The target is an ArsR family transcriptional regulator from an uncultured archaeon, possibly a single domain of it.

Target sequence: MRMNSGPLDEDVLVGTRKRIYEYIRKHPGCYFREIARDLKIAHGDLQYNLNRLEKLGYIVSKKKRLFKHFFVNESMNAQDQALMESFSHETEREIIFLLLKGGNLSNNEMSRLLKLSPPTVSWHVKRLLEAGLVERVQDDRNVKFKLSVSPEKVEQFMMQYRAGFFEKLVDRFMDMWMDLSNFKKSDKNDKRD

Starting nanobody, numbered sequentially along the chain: QVQLVETGGGLVQPGGSLRLSCAASGFTLTTLIEGWARQVPGKGLEWVSYIFLIGTTYYQDSVKGRFTISRDNAKSTVYLQMNSLKPEDTAVYYCATLDLRGGSSGLEASWGQGTQVTVSS

Folding the sequences together gives this model.
């Protein structure tokens, strides 16, 4: 079962969503109709992407009378944006979790732990390096990787911007636990198989 | 493939304390959640407390301030300190973990055999 693989965790700033974000950055206080007109985006797609951008903290809206005005969220710094992007990718999220717990890990160590090929891990590590979330640690002939952000920062990020992810993770844990528990209890009780 | 063994249950009077231990046999780097659930007699299974990732702790409202979860990474052991115990805390307590499986397989849950806690005068 994949952890938190729903639409809420999809890549946030690519394609159409990135075009909308950049438009709002260049036109603070713009309206829905201006975005739809200038970017030629269908209203349904635009509404979906604006809701996602706002829920994830990239933009804020301010209501004046009947109309929303959109602004980039100035309180979200570049490091938070990088974390937001990386957490939308399951493998990158898993690499971040491993490095939080394990400190410095090599590509081979992460490959074994995640049961992924070394080229797959290398590709995602490269993205994390480019995002400034991971850095190389050279130990003679053994290249390892560590987080460039503190564990405390990652926890603050999750509390501030990813509370829903955390709640979904807990819910999935309880669902899986209930399934396993019912199996054990049905063997002891007269519950039907 | 984590194997879990709970210990520390028993009979205690109301207001008393117990400390449950959960010894893990497996690797902990892939563990996302370590925690405790309980099976209350005549009721379903409910979560009690858990540790997320490297240390953030969570508690069910009914146990906040009375129970404390902790982890000793060197011993691969999770503890549940239960203070000010009440008759409604009577249950079989299970340790459980949720681990990364990797390879797009998602998550793997493991849980132990359970340990009985009985709070009775």
């Amino acid at each position: 079962m994949r952890m938190n693989s729903g639409p809420l965790d999809e890549d946030v700033l690519v394609g159409t969503r990135k075009r909308i974000y950049e438009y709002i950055r260049k036109h603070p206080g713009c309206y829905f109709r201006e975005i739809a007109r200038d970017l030629k985006i269908a209203h349904g797609d635009l509404q979906y992407n604006l809701n996602r951008l706002e829920k994830l903290g990239y933009i804020v809206s301010k209501k004046k009378r009947l109309f929303k005005h959109f602004f980039v969220n100035e309180s979200m710094n570049a490091q938070d944006q990088a974390l937001m992007e990386s957490f939308s990718h399951e493998t990158e999220r898993e690499i971040i979790f491993l490095l939080l717990k394990g400190g410095n890990l090599s590509n081979n160590e992460m490959s074994r732990l995640l049961k992924l090929s070394p080229p797959t891990v290398s590709w995602h590590v490269k993205r994390l390096l480019e995002a400034g979330l991971v850095e190389r640690v050279q130990d003679d002939r053994n290249v390892k990787f560590k987080l460039s952000v503190s564990p405390e920062k990652v926890e603050q990020f999750m509390m501030q911007y990813r509370a829903g992810f955390f709640e979904k993770l807990v819910d999935r844990f309880m669902d899986m636990w209930m399934d396993l528990s019912n199996f054990k209890k049905s063997d002891k009780n007269d519950k039907r198989d | 493939q984590v194997q879990l063994v709970e210990t520390g249950g028993g009979l205690v009077q109301p207001g008393g304390s117990l400390r449950l231990s959960c010894a893990a046999s497996g690797f902990t780097l892939t563990t996302l959640i370590e925690g405790w659930a309980r099976q209350v007699p005549g009721k379903g299974l409910e979560w009690v407390s858990y540790i997320f990732l490297i240390g953030t702790t969570y508690y069910q409202d009914s146990v906040k301030g009375r129970f404390t979860i902790s982890r000793d990474n060197a011993k691969s052991t999770v503890y549940l300190q239960m203070n000010s115990l009440k008759p409604e805390d009577t249950a079989v307590y299970y340790c459980a973990t949720l681990d990364l499986r990797g390879g797009s397989s998602g998550l793997e849950a493991s849980w132990g055999q359970g340990t009985q806690v009985t709070v009775s005068s």

All structures and binding effects described here come from computation, not measurement.

## Step 1: CDR1 and CDR3

The nanobody edits Thr30→Ala, Leu100→Pro and Gly103→Tyr bring a large predicted loss. Originally, Thr30 rests on the target's Leu113, Leu100 meets its Glu94, and Gly103 forms a backbone hydrogen bond with its Leu114. The variant cannot be placed reliably, so its contacts are unknown. Adding proline and removing glycine may both restrict CDR3, but no single edit can be blamed.

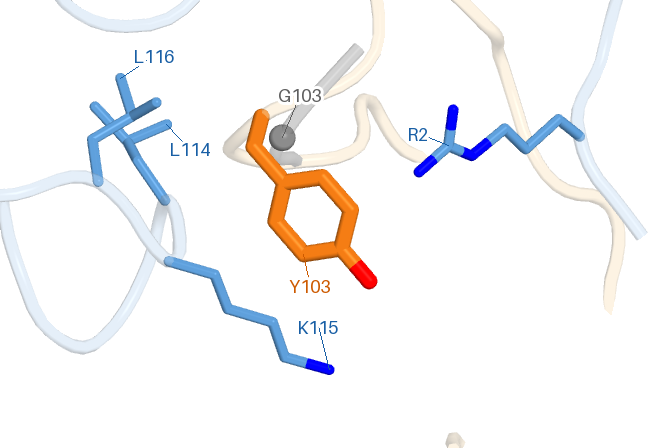
Gly103→Tyr near target Leu114, Lys115 and Leu116, with the old side chain gray, the new one orange and target residues blue. Throughout, dashed lines are the polar contacts of just the one model drawn; the text goes by what most predictions agree on, which may be fewer bonds.

## Step 2: Two CDR3 positions

With Gly102→Ser and Ser105→Trp, predicted binding is reduced. Ser102, like the glycine, only grazes the target, while Trp105 finds new contacts with target Arg93 and Phe165. However, the nanobody shifts, losing the backbone bond to target Leu114 and some packing on target Phe173 and Trp177. The new contacts may not repay that displacement.

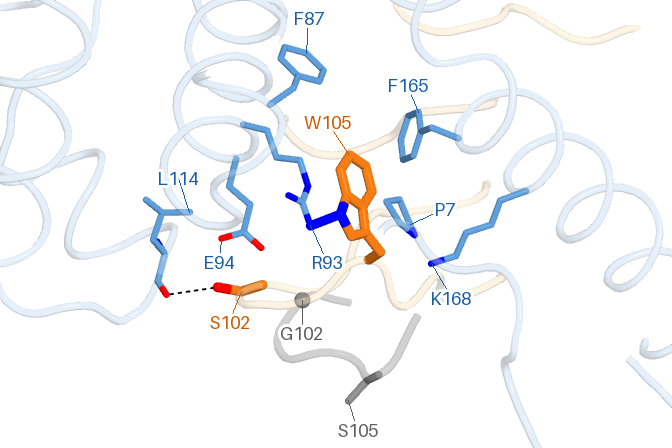
Ser105→Trp and Gly102→Ser near target Arg93, Leu114 and Phe165, with the old binder overlaid on the new pose.

## Step 3: Positions 55, 58 and 105

The predicted effect of Gly55→Leu, Tyr58→Phe and Ser105→Leu is positive. In CDR2, Gly55 hardly reaches the target's Glu155, whereas leucine lies against its Pro151, Glu152 and Glu155 and adds a backbone hydrogen bond to Glu155. Even charged residues offer carbon stems for a leucine to cover. Phe58 keeps the tyrosine's contact with target Phe166, and position 105 still has no lasting partner. Leu55 is thus the likeliest contributor, and all three edits are carried forward.

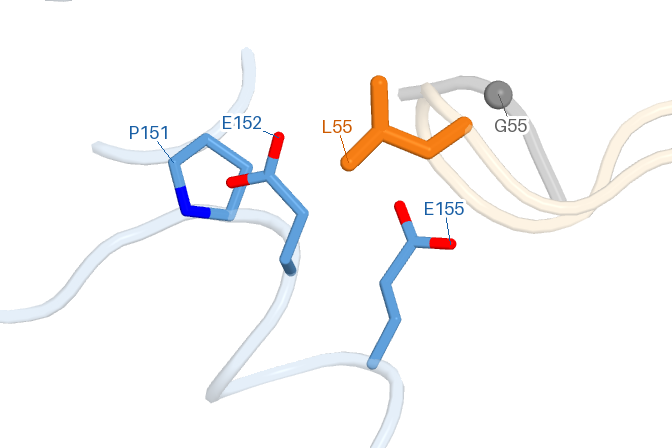
Gly55→Leu beside target Pro151, Glu152 and Glu155.

## Step 4: Side-chain shape in CDR2

Leu53→Ile and Leu55→Tyr give a predicted loss against the best design so far. Ile53 still touches target Phe97 and Leu100, but gives up contact with Glu155 and a backbone hydrogen bond to Lys101. Tyr55 keeps the bond to target Glu155 but packs only on Glu152. Isoleucine branches closer to the backbone than leucine, which may suit this site less well.

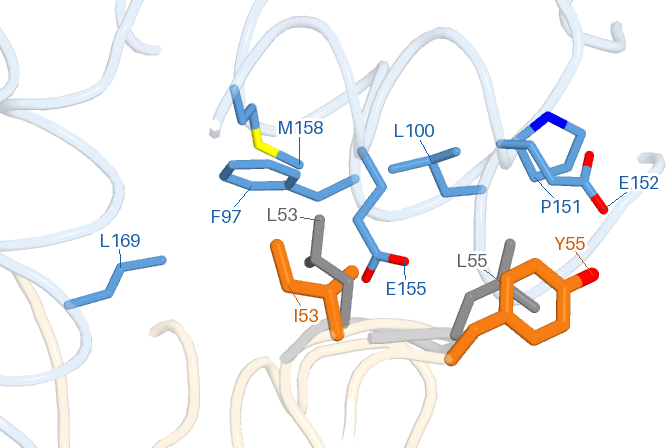
Leu53→Ile and Leu55→Tyr near target Phe97, Leu100, Pro151 and Glu155.

## Step 5: Three leucines

Predicted binding is essentially unchanged by Leu32→Val, Leu55→Tyr and Leu105→Tyr, so none is kept. Val32 preserves the hydrophobic contacts with target Phe97 and Leu169, and Tyr105 remains unengaged. This time Tyr55 retains all the leucine's partners, which points to Ile53 as the more likely problem in step 4.

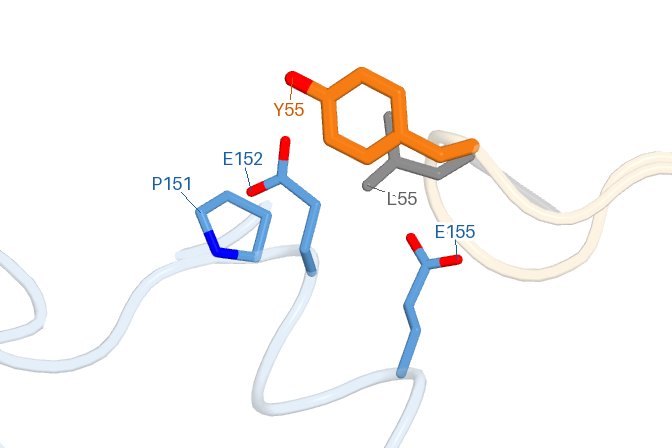
Leu55→Tyr against target Pro151, Glu152 and Glu155.

## Step 6: Two serines

Thr31→Ser and Gly103→Ser yield a predicted gain. In CDR1, Ser31 keeps the backbone hydrogen bond to target Lys101 and adds one from its side chain. Gly103 has no stable contact in the best design so far, but Ser103 hydrogen-bonds to target Thr91 and Glu94, restores the backbone bond with Leu114 and touches Leu116. Small hydroxyl side chains seem to suit these polar spots, and both edits are retained.

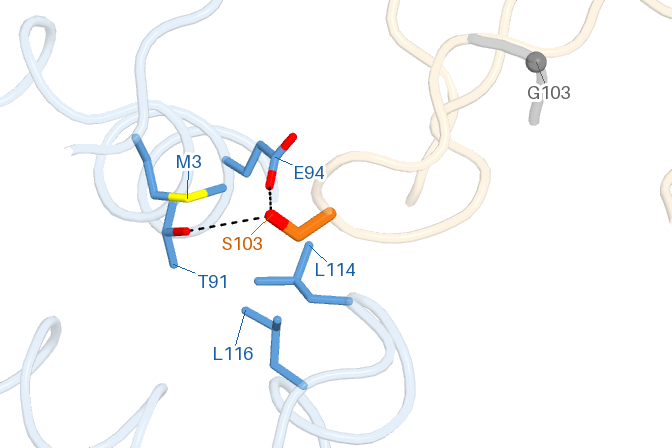
Gly103→Ser near target Thr91, Glu94, Leu114 and Leu116, with the old binder overlaid on the new pose.

## Step 7: An edit in each loop

Together, Leu32→Ile, Ile54→Val and Ser103→Gly leave predicted binding about level and are not adopted. Ile32 loses target Leu169, Val54 loses target Pro151, and Gly103 gives up the serine's hydrogen bonds. New contacts from nanobody Leu105 and Leu107, to target Phe165 and Leu169 respectively, may compensate. The result cautions against crediting step 6 to Ser103 alone.

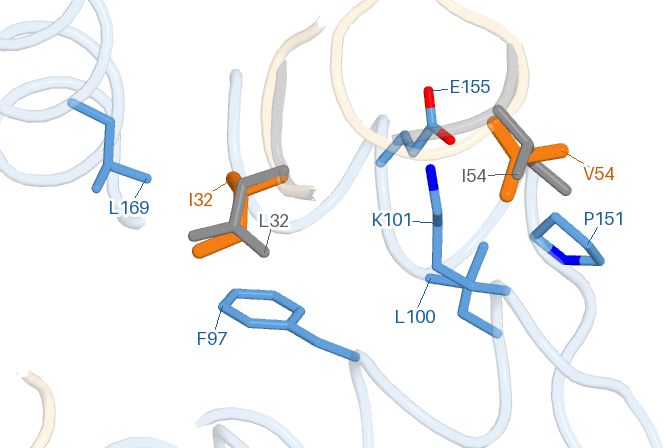
Ile54→Val and Leu32→Ile near target Phe97, Leu100, Pro151 and Leu169.

## Step 8: Positions 30, 56 and 58

For Thr30→Ser, Thr56→Val and Phe58→Arg, the predicted effect is negative. Ser30 no longer packs on target Leu113. Val56 resembles threonine in shape and touches target Phe166, but lacks the hydroxyl that bonds to Glu155. Arg58 merely brushes target Met159 and Phe166, where phenylalanine offered ring-to-ring packing. Any of these could contribute.

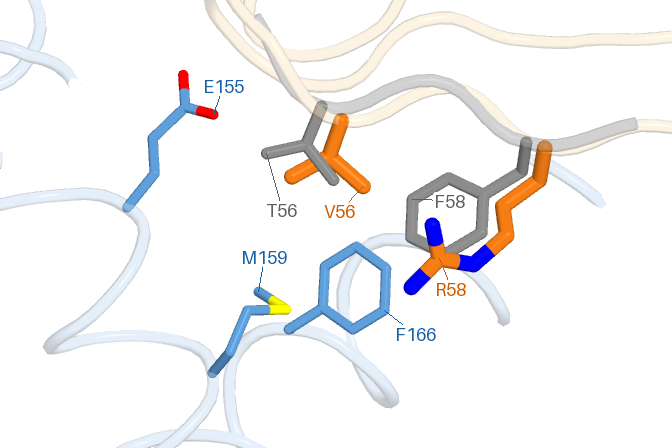
Thr56→Val and Phe58→Arg near target Glu155, Met159 and Phe166.

## Step 9: Edits across the loops

Predicted binding is sharply reduced by Leu29→Gln, Leu55→Met, Phe58→Trp and Ser103→Asn. Gln29 stays on target Lys101 and Gly102 and even adds Leu105. Met55, however, packs only on target Glu152, keeping just its backbone bond to Glu155. Trp58 and Asn103 lose all the steady contacts of their predecessors, suggesting that these larger side chains fit poorly.

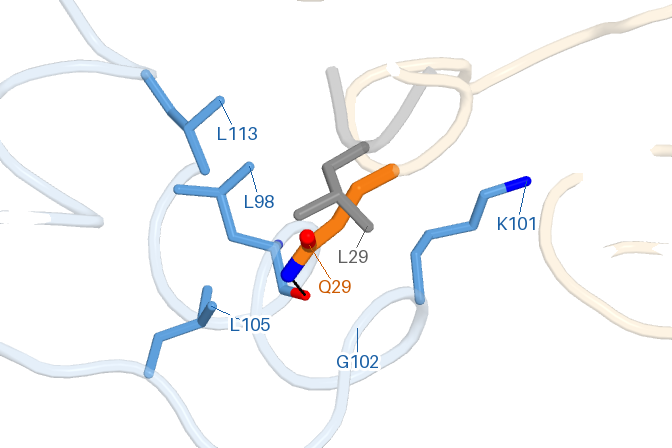
Leu29→Gln near target Lys101, Gly102, Leu105 and Leu113.

## Step 10: Positions 30, 53 and 105

A predicted loss follows Thr30→Ile, Leu53→Ile and Leu105→Tyr. Ile30 maintains contact with target Leu113, and position 105 remains marginal. Ile53 keeps target Phe97 but trades Leu100 and Glu155 for Lys101, while nanobody Ser103 loses its backbone bond. Both variants containing Ile53 fare worse, which argues for leucine without isolating the effect.

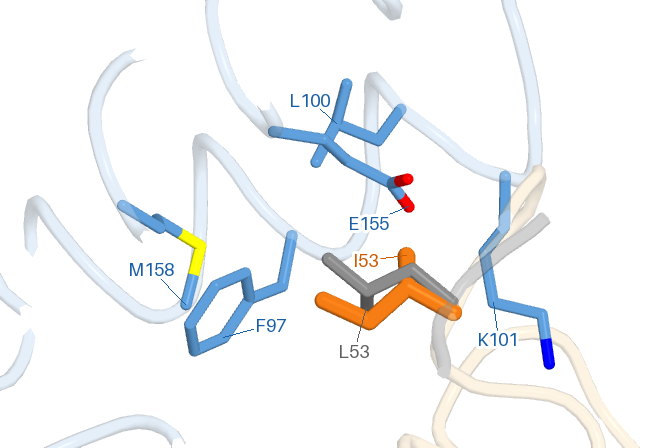
Leu53→Ile near target Phe97, Leu100, Lys101 and Glu155.

## Step 11: CDR1 and CDR2

Leu32→Glu, Ile54→Leu and Phe58→Trp have a strongly negative predicted effect. No dependable binding arrangement emerges, so only the old contacts offer clues. Leu32 lies against target Phe97 and Leu169, where burying a charge would probably be costly. Trp58 also appears in the large loss of step 9, and the effect of replacing Ile54, which packs on target Leu100, Lys101 and Pro151, cannot be separated.

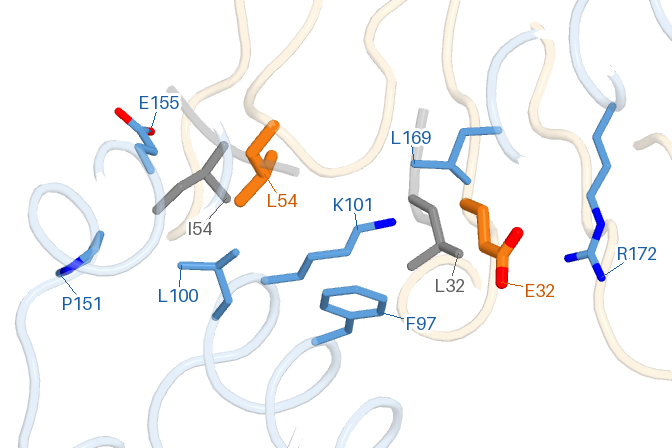
Ile54→Leu and Leu32→Glu near target Phe97, Leu100, Pro151 and Leu169.

## Step 12: Positions 34, 98 and 100

The edits Glu34→Met, Leu98→Glu and Leu100→Tyr produce a large predicted loss. Met34 loses the glutamate's faint contacts with target Lys101 and Phe173. Leu98 packs on target Arg172 and Phe173, while its replacement puts a charge against the nonpolar Phe173 and Met176. Tyr100 leaves target Glu94 for Phe97, Phe165 and Leu169. The nanobody shifts and CDR1 contacts disappear, so the poorly placed charge and the displacement are both plausible causes.

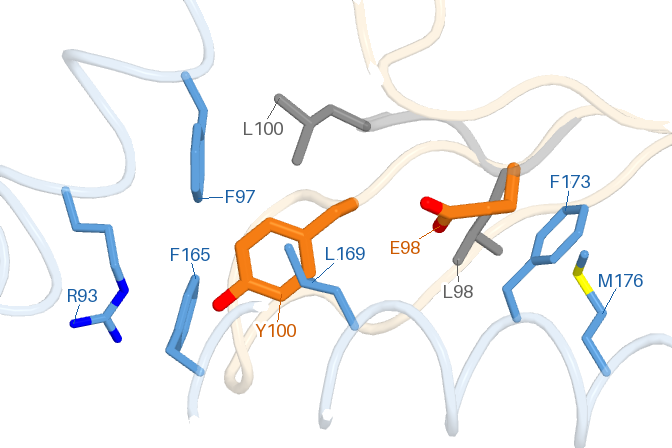
Leu100→Tyr and Leu98→Glu near target Phe97, Leu169, Phe173 and Met176, with the old binder overlaid on the new pose.

## Step 13: Positions 27 and 56

With Phe27→Trp and Thr56→Arg, predicted binding is reduced. Trp27 touches target Leu113 just as phenylalanine does. Arginine might be expected to pair with target Glu155, but it rests on Met159 instead, and both of the threonine's hydrogen bonds are lost. Together with step 8, this suggests that a short hydroxyl side chain suits position 56.

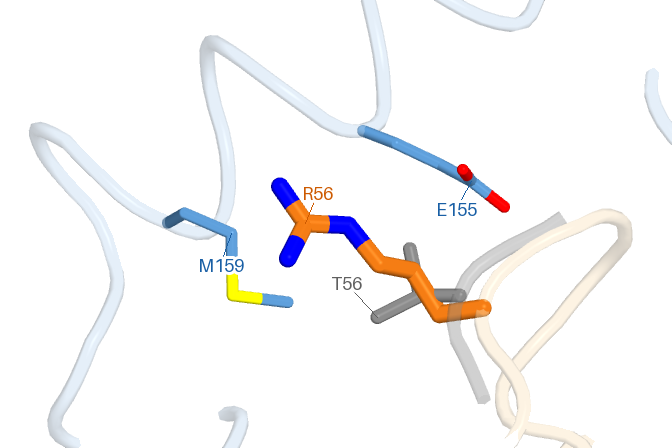
Thr56→Arg near target Glu155 and Met159.

## Step 14: Positions 33 and 98

The predicted effect of Ile33→Tyr and Leu98→Met is strongly negative. Ile33 packs on target Leu169, Val170 and Phe173, and tyrosine keeps much of this while hydrogen-bonding to the backbone of Leu169 and Val170. Met98 stays on target Phe173 but exchanges Arg172 for Met176 and Trp177. The nanobody moves, however, and CDR2 loses contacts with target Pro151, Met159 and Val170. The bulky ring may be pushing the surfaces out of register.

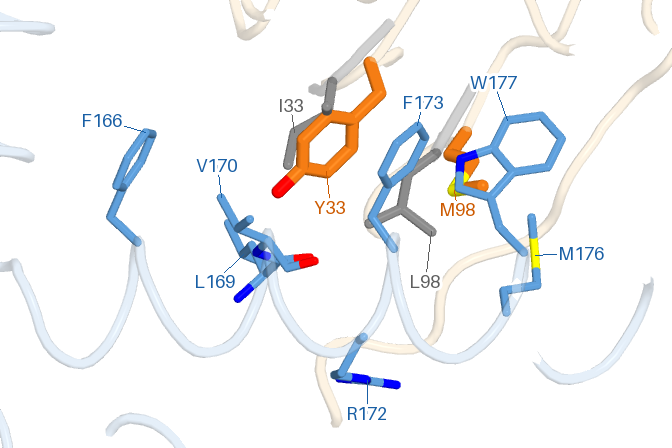
Ile33→Tyr and Leu98→Met near target Leu169, Val170, Phe173 and Trp177.

## Step 15: Branched and acidic residues

Predicted binding is improved by Ile33→Leu, Ile54→Val, Asp99→Ser and Glu108→Phe, and all four are kept. Leu33 has the same hydrophobic partners as isoleucine. Val54 loses target Pro151, as in step 7, but retains Leu100, Lys101 and the backbone bond to Glu155. Neither CDR3 acid has a steady partner, nor does Ser99, and Phe108 only skims target Asp193. Nanobody Ser103 gains packing on target Leu114, but the contacts do not clearly explain the gain.

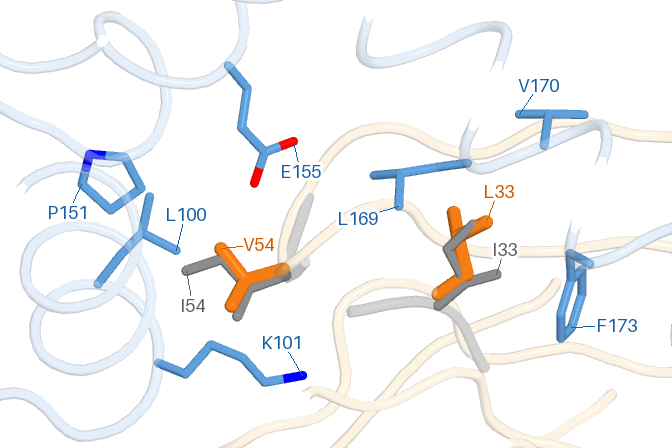
Ile54→Val and Ile33→Leu near target Leu100, Lys101, Leu169 and Phe173.

## What the predictions favor

The best design overall combines the edits of steps 3, 6 and 15. Its interface is modelled with confidence, and its predicted binding is greatly improved over the start.

Final sequence: QVQLVETGGGLVQPGGSLRLSCAASGFTLTSLLEGWARQVPGKGLEWVSYIFLVLTTFYQDSVKGRFTISRDNAKSTVYLQMNSLKPEDTAVYYCATLSLRGSSLGLFASWGQGTQVTVSS

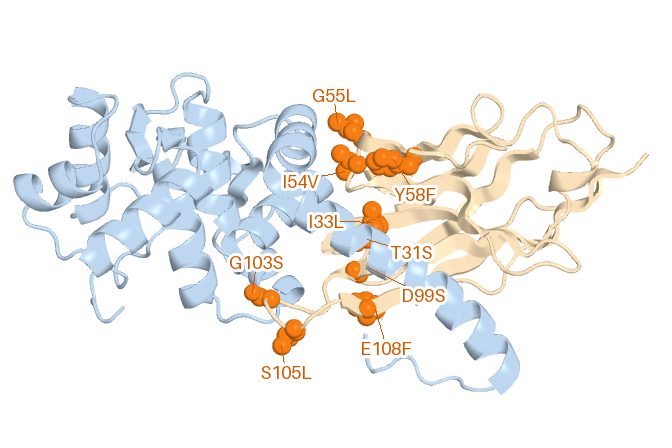
The final complex, with the target pale blue, the nanobody pale orange and side chains that differ from the start as orange spheres.

The predictions favor covering the target's hydrophobic helical surface with moderately sized nonpolar residues. Nanobody positions 32, 33, 53 and 98 meet target Phe97, Leu169, Val170 and Phe173, and the best design has leucine at each, though 32 tolerates valine or isoleucine. Phe52 and Phe58 cover target Phe166, while framework residues Leu45, Tyr94 and Trp111 extend the interface over target Met176, Trp177 and Leu180.

Around target Pro151 and Glu155, the favored arrangement is valine or isoleucine at nanobody position 54, a packing side chain such as leucine at 55, and threonine's hydroxyl at 56. Small polar residues also suit other sites, with Ser31 bonding to target Lys101 and Ser103 to target Thr91 and Glu94.

Although the edits are never tested singly, the predictions disfavor charges at nanobody positions 32, 56, 58 and 98, isoleucine at 53, tyrosine at 33 and tryptophan at 58. They also warn against bulky additions that gain local contacts while displacing the rest of the nanobody.